Student: The target is a nuclear transport factor 2 family protein from a Chloroflexota bacterium: MDEPALRERAAALCDALVAGDIDRATEDFSKELRQNLGTVLALLPLPSHEATVESVEHGGSGYNIMIRLVGETEEVLIQTRWKERDGKPTIVEASHLSKTVRAAQGGEDEAESEGEESS

The starting design is a 63-residue minibinder: MLTLDEAIRKLLPNASPKAKRMIRRIAKIFIRKGIYDIFDLLLRLTPKYRPLLGWFREYDRAQ

Here is the predicted structure of the unmutated complex.
């Protein structure tokens, strides 16, 4: 499986998620993910204002691609597992790696790294 | 019966404009494809958009 081509597919997924284009966002989904589409979509911050490929790591028979999604009240890291199916890149698994919930800038998600009295 | 656009305005009044456009686009895609069970599940699992659930179930029955 060609890593540059895979990065292009992952970028297309990110663009589709920001656009809310469900048909394009699910283009590379395995049959198993499509059968659970409602649950998979519920993992995502919708709308997503920003979606970026954070890492692409080869392992075993495929790749793990981490995607960072920024929504209105939350930021999530989603790990996607990609394998070749019928000669093309296919997403076979998707799961949360982490989730940060923000409530109106009152959150403490940056408190530890800025422990002193900032302004 | 409310149209989709009317339902979004009345049932999600505090949703951002971007959220309203997003859920309208998603709803149109699922309605056009006739995959109502998946959209019902999405609404049930997503608190932000759950207020549309009653409207969508009524829409589904009227089809």
């Amino acid at each position: 499986m060609d890593e540059p081509a895979l990065r292009e597919r992952a970028a297309a997924l990110c663009d589709a998620l920001v656009a809310g284009d469900i048909d394009r966002a699910t283009e590379d989904f395995s049959k198993e993910l499509r059968q659970n589409l409602g649950t998979v979509l519920a993992l995502l911050p919708l709308p997503s204002h920003e979606a970026t490929v954070e890492s692409v790591e080869h392992g075993g028979s495929g790749y793990n691609i981490m995607i960072r999604l920024v929504g209105e009240t939350e930021e999530v890291l989603i790990q996607t597992r990609w394998k070749e199916r019928d000669g093309k890149p296919t997403i076979v698994e998707a799961s949360h790696l982490s989730k940060t919930v923000r409530a109106a800038q009152g959150g403490e998600d940056e408190a530890e790294s800025e422990g002193e009295e900032s302004s | 019966m409310l149209t989709l656009d009317e339902a979004i305005r009345k049932l999600l009044p505090n949703a951002s404009p971007k959220a309203k456009r997003m859920i309208r686009r998603i709803a149109k895609i699922f309605i056009r494809k006739g995959i109502y069970d998946i959209f019902d599940l999405l609404l049930r699992l997503t608190p932000k958009y759950r207020p549309l659930l009653g409207w969508f179930r009524e829409y589904d029955r009227a089809q």

Where do they meet?

Tutor: The structures and every effect on binding are computed, not measured. The binder's helix 2 lies across target I22, L37, L41 and P47, forming salt bridges with target D21 and D23. Helix 3 meets the target helix bearing L37, L41 and A42, and helix 4 reaches the target's loop residues L46 and E72. Each step is compared with the baseline, the best design so far.

Student: Up, down, or flat: how does A19->V affect predicted binding?

Tutor: Down. Binder A19, in helix 2, rests against target P47, and the valine variant has no reliable pose. A branched side chain may need more room than the proline leaves.

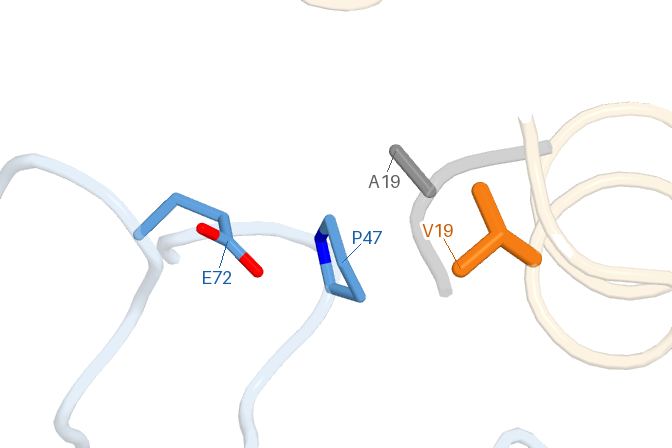
A19->V beside target P47 and E72, with the old side chain gray, the new one orange and target residues blue. These views use one predicted model apiece and draw its polar contacts as dashes; some don't hold up in repeat predictions, and the text doesn't count them.

Student: Is L45->G expected to weaken binding?

Tutor: Yes, it is. Binder L45, in helix 3, packs against target A42, and with glycine the complex becomes uncertain. Losing the side chain probably costs that contact and may loosen the helix.

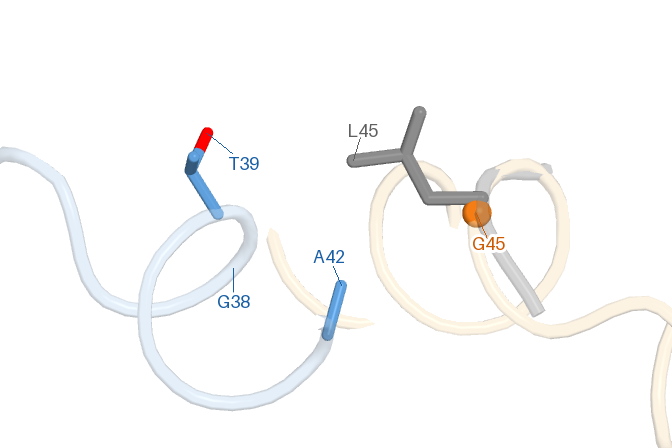
L45->G laid onto the earlier pose, near target G38, T39 and A42.

Student: In which direction does I38->Y push modelled binding?

Tutor: Downward. Binder I38, also in helix 3, touches target L37. The larger tyrosine may crowd that spot, though the variant cannot be placed well enough to tell.

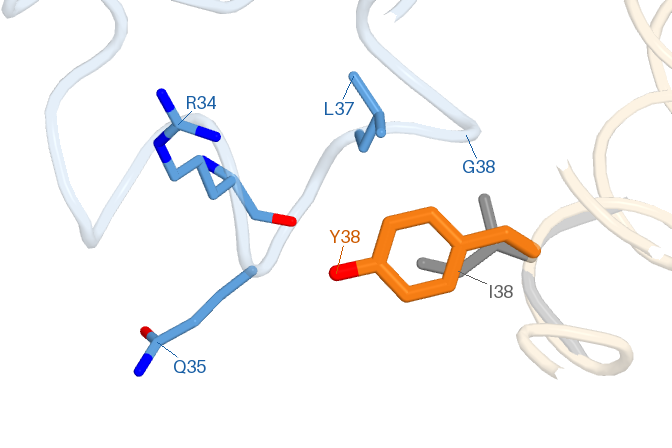
I38->Y laid onto the earlier pose, near target R34, Q35, L37 and G38.

Student: Is L45->M predicted to be deleterious to binding?

Tutor: Yes, deleterious. Methionine is hydrophobic too, yet no dependable pose emerges. The contact with target A42 may rely on leucine's branched, less flexible shape.

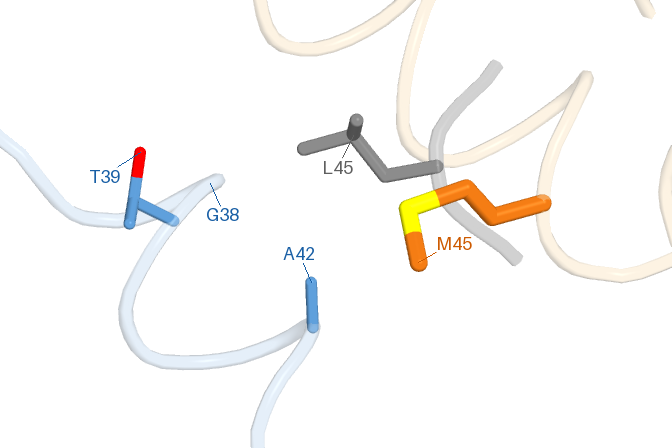
L45->M beside target G38, T39 and A42.

Student: Does computed binding go up, down, or stay flat with R25->P + L45->Y?

Tutor: Down. Binder R25, in helix 2, forms a salt bridge with target D21, and binder L45 meets target A42; the variant's contacts are unresolved. Proline removes the charge and can distort a helix, while tyrosine adds bulk, so either could be responsible.

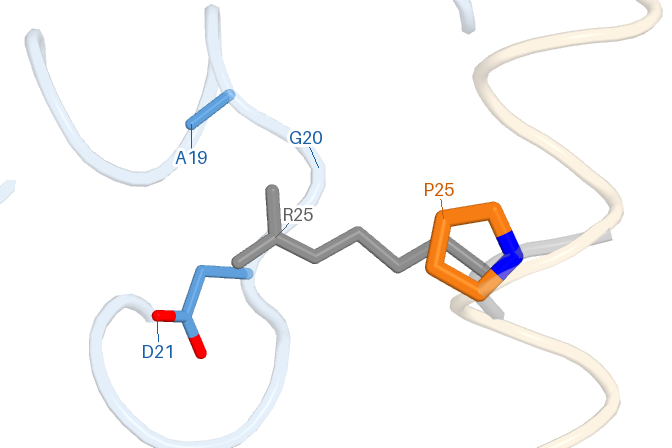
R25->P laid onto the earlier pose, near target A19, G20 and D21.

Student: Does Y49->I weaken predicted binding?

Tutor: Yes, it does. Binder Y49, in helix 4, leans on target L46 and hydrogen-bonds to its backbone. An isoleucine side chain is shorter and cannot make that bond, which may be why no clear binding mode appears.

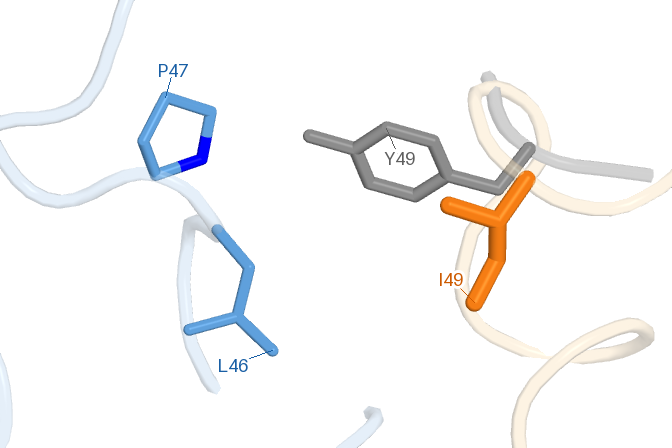
Y49->I laid onto the earlier pose, near target L46 and P47.

Student: Which way does M22->F push binding in the model?

Tutor: Nowhere; it stays about level. Binder M22, in helix 2, contacts target G20 and P47. Phenylalanine meets target I22 and L46 instead, while binder Y49 loses its packing against that same leucine. It looks like an even trade, and the starting design remains the baseline.

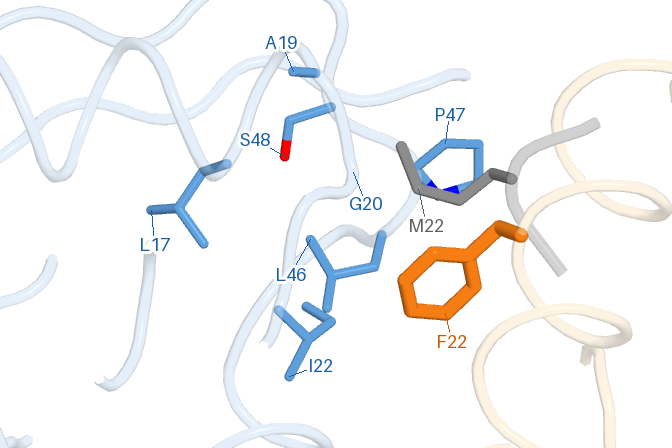
M22->F among target residues including G20, I22, L46 and P47.

Student: Is I38->W + L45->Q deleterious to computed binding?

Tutor: Yes. The original helix 3 residues make nonpolar contacts with target L37 and A42, and their replacements leave the docking in doubt. Tryptophan may be too large or glutamine too polar; this step cannot separate them.

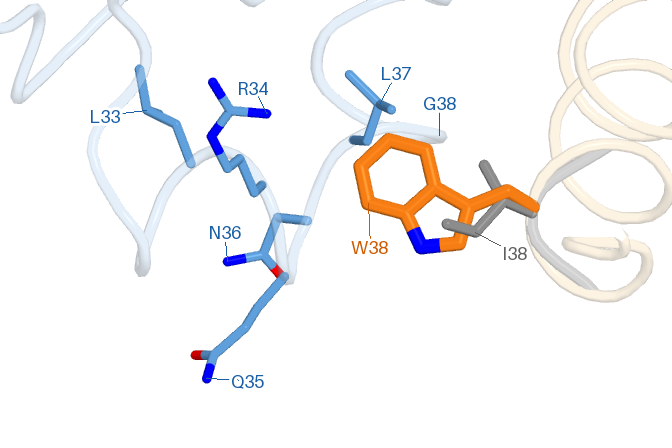
I38->W laid onto the earlier pose, near target residues L33 through G38.

Student: Up, down, or flat: what is the prediction for K48->I?

Tutor: Down. Binder K48, in helix 4, pairs with the negative charge of target E72. Isoleucine cannot form that salt bridge, a plausible reason the variant lacks a convincing pose.

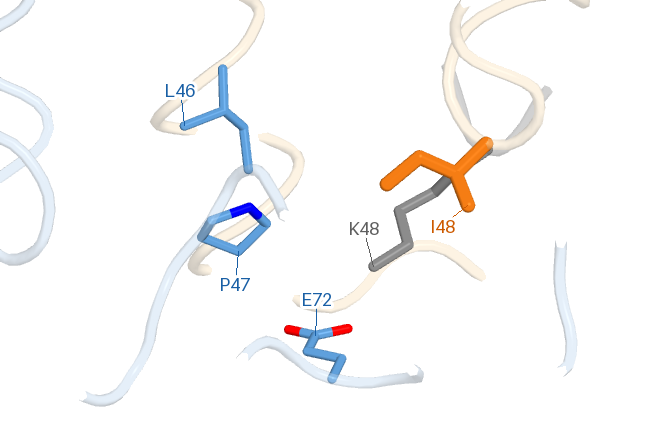
K48->I beside target L46, P47 and E72.

Student: Should we expect R25->Y to weaken binding?

Tutor: Yes. Tyrosine cannot replace the arginine's charge pairing with target D21, and the binder's placement becomes unclear. Since this happens without proline, the long, positive side chain itself seems useful here.

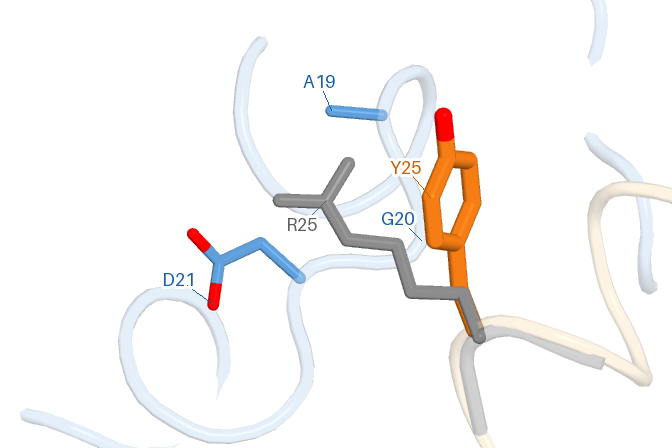
R25->Y laid onto the earlier pose, near target A19, G20 and D21.

Student: In which direction does I29->F + K48->M move predicted binding?

Tutor: Downward. Binder I29, in helix 2, only grazes target I22 and D23, while binder K48 bridges to target E72. The variant gives no trustworthy contacts. Losing the charge would fit the K48->I result, but neither mutation is isolated here.

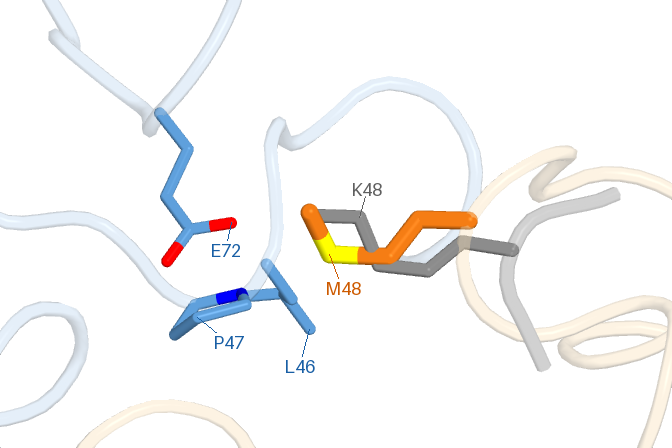
K48->M beside target L46, P47 and E72.

Student: Is A19->I deleterious in the model?

Tutor: Yes, deleterious. As with valine, a branched group replaces the methyl facing target P47, and the pose is uncertain. That suggests limited space. The baseline is still the starting design.

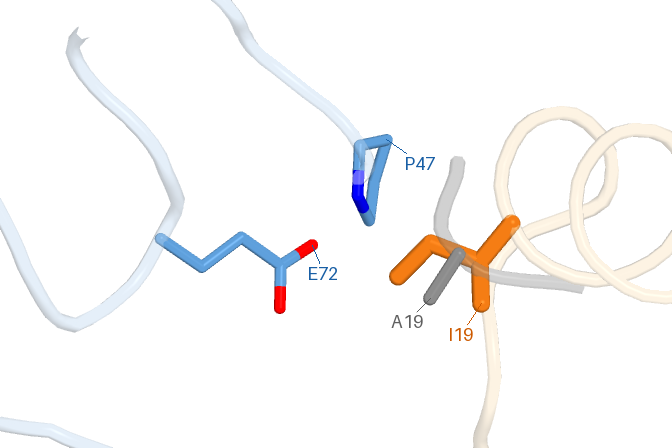
A19->I beside target P47 and E72.

Student: Up, down, or flat: how does K18->R + I29->F affect predicted binding?

Tutor: Up, by a large margin, and both mutations enter the baseline. At binder position 18, in helix 2, arginine keeps lysine's packing against target P47 and H49, but its hydrogen bond goes to the backbone of target S48 instead of to H49. Binder F29 settles against target I22, D23 and L37, where isoleucine hardly reached. The salt bridge from binder R25 to target D21 is lost.

The ring plausibly fills a gap, and arginine is well suited to bonding with backbone oxygens. Neither can take the credit alone, especially as I29->F also appears in a poorer variant.

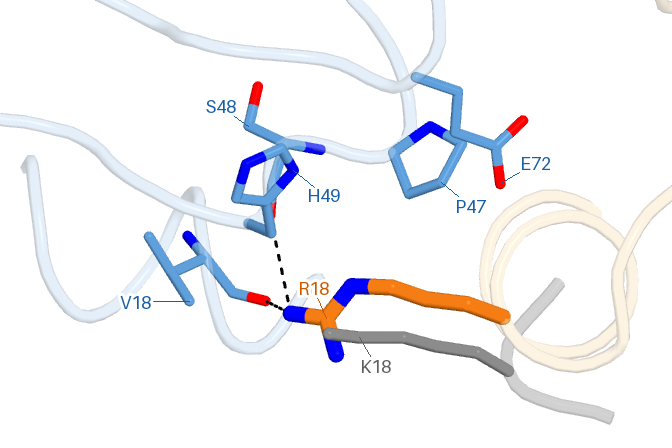
K18->R beside target V18, P47, S48, H49 and E72.

Student: Does S16->A weaken modelled binding?

Tutor: Yes, greatly. Binder S16 sits in a loop and hydrogen-bonds to target E72, which alanine merely brushes. Binder K33 picks up a salt bridge to target D23, but that apparently cannot make up for the missing hydroxyl. Serine stays.

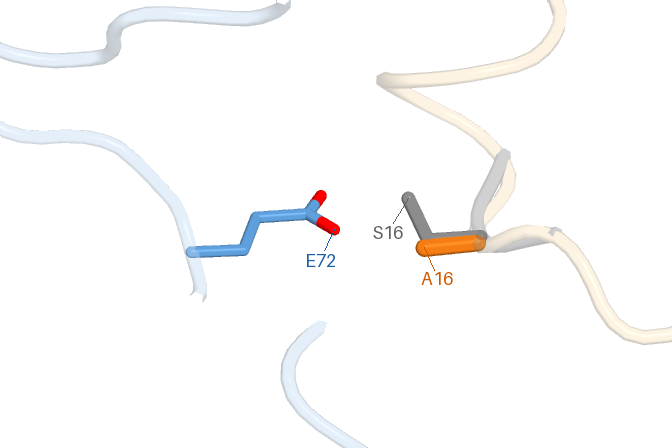
S16->A beside target E72, with the old binder laid onto the new pose.

Student: Which way does L42->F push computed binding?

Tutor: Upward, so it joins the baseline. Binder L42, in helix 3, lies against target L41 and A42. Phenylalanine keeps both contacts and adds target G38. Glycine leaves an open patch on a helix surface, which a flat ring probably covers well.

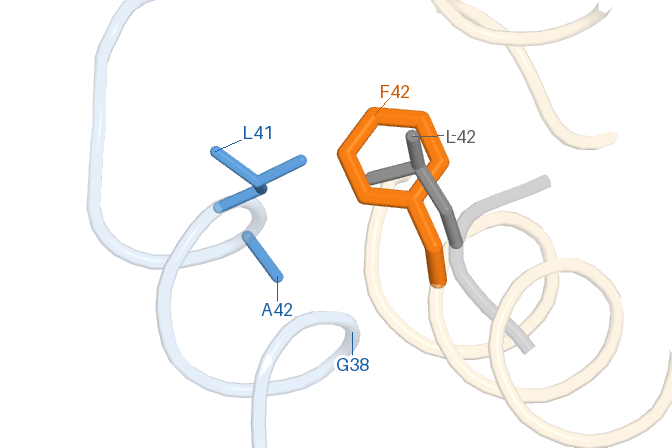
L42->F beside target G38, L41 and A42.

Student: Is A19->W predicted to be deleterious?

Tutor: Yes, severely. Tryptophan still touches target P47, and it packs against and hydrogen-bonds to target E72. Binder T46 also gains contact with target A42. However, binder K48 gives up its salt bridge to target E72 and bonds to the backbone of target L46. The large ring seems to displace an interaction worth more than those it adds, so alanine stays.

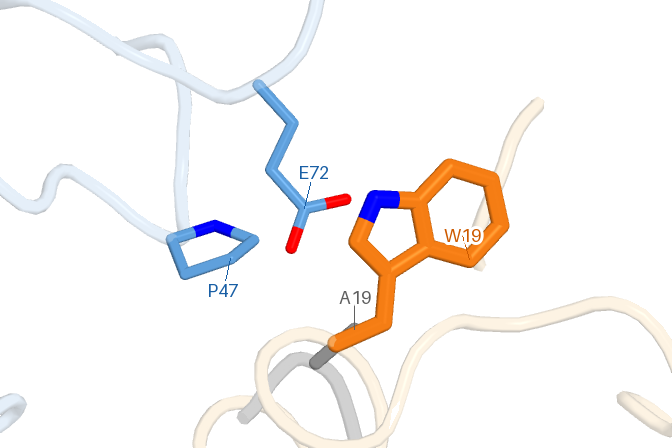
A19->W beside target P47 and E72.

Student: Up, down, or flat: where does L41->T take predicted binding?

Tutor: Up, and it is carried forward. Binder position 41, in helix 3, only skims target T39 with either side chain, so the contacts do not explain the gain.

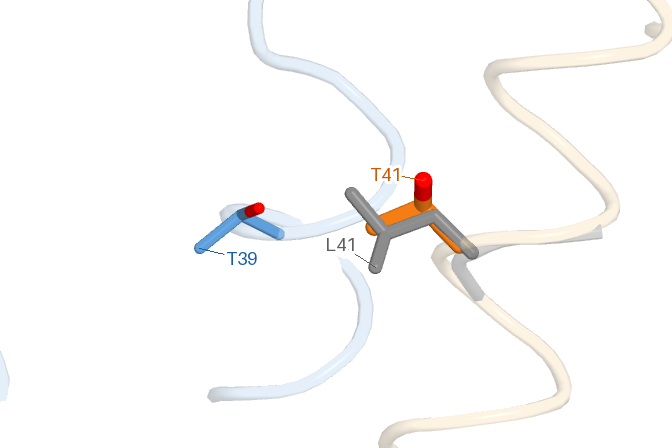
L41->T beside target T39.

Student: Is S16->E + A19->I expected to weaken binding?

Tutor: Yes, and neither is kept. Binder S16's hydrogen bond to target E72 disappears, and the glutamate finds no stable partner. Isoleucine meets target P47 as alanine does. Binder M22 and T46 gain contacts with target I22 and A42, respectively, but binder K48 loses its salt bridge to target E72. Charge repulsion, crowding, or both could be responsible.

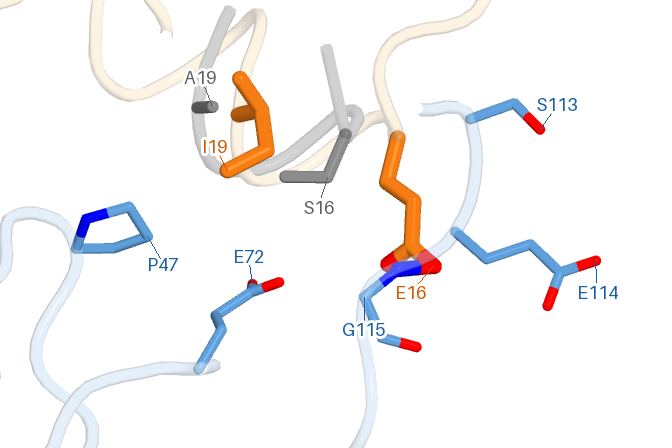
S16->E + A19->I with target P47, E72, S113, E114 and G115.

Student: In which direction does I38->G push modelled binding?

Tutor: Upward, giving a new baseline. Binder I38's packing against target L37 is lost, and the glycine scarcely reaches target G38. Elsewhere, though, binder I26 gains contact with target L46, binder F30 meets target G38, and binder K33 forms a salt bridge with target D23. Removing bulk may let helix 2 seat better, which would fit the poorer results with large rings at this position.

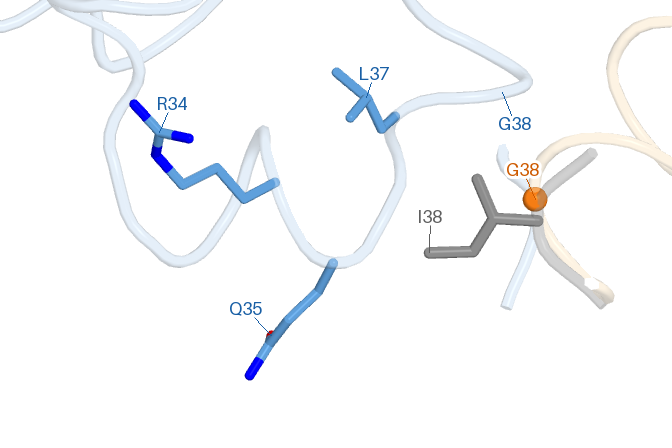
I38->G beside target R34, Q35, L37 and G38.

Student: Which design is best overall?

Tutor: The one carrying K18->R + I29->F + I38->G + L41->T + L42->F, predicted to bind far better than the start: MLTLDEAIRKLLPNASPRAKRMIRRIAKFFIRKGIYDGFDTFLRLTPKYRPLLGWFREYDRAQ

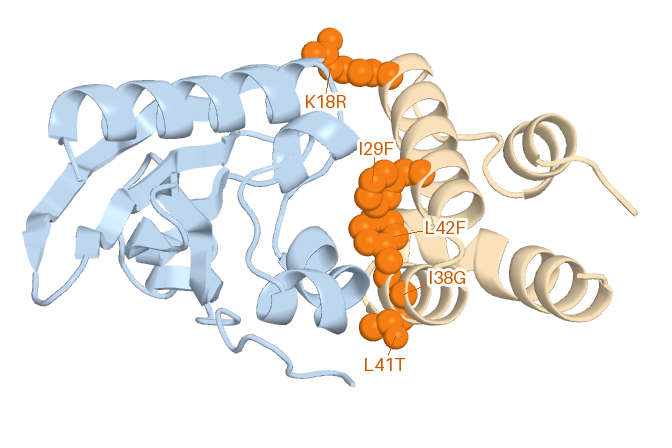
The final complex, with the target pale blue, the binder pale orange and side chains that differ from the start as orange spheres.

Student: What does this target want from a binder?

Tutor: The predictions favor a hydrophobic center with polar anchors around it. Binder M22, I26, F29 and F30 cover the surface formed by target I22, L37, L41, L46 and P47, with phenylalanine about as good as methionine at binder position 22. Against the target helix around G38 and A42, they favor an aromatic ring at binder position 42 and leucine at 45.

Target E72 is best served by the hydroxyl of binder S16 and the positive charge of binder K48, and target L46 by the ring and hydrogen bond of binder Y49. In the best design, binder R18 and R25 bond to the backbone of target V18 and A19, respectively, while binder R32 and K33 pair with target D23.

Some binder positions do better small: alanine at 19, glycine at 38 and, for unclear reasons, threonine at 41. The predictions argue against bulk at 19 or 38, against the replacements tried for binder R25, L45 and Y49, and against giving up either bond to target E72, even in exchange for new contacts elsewhere.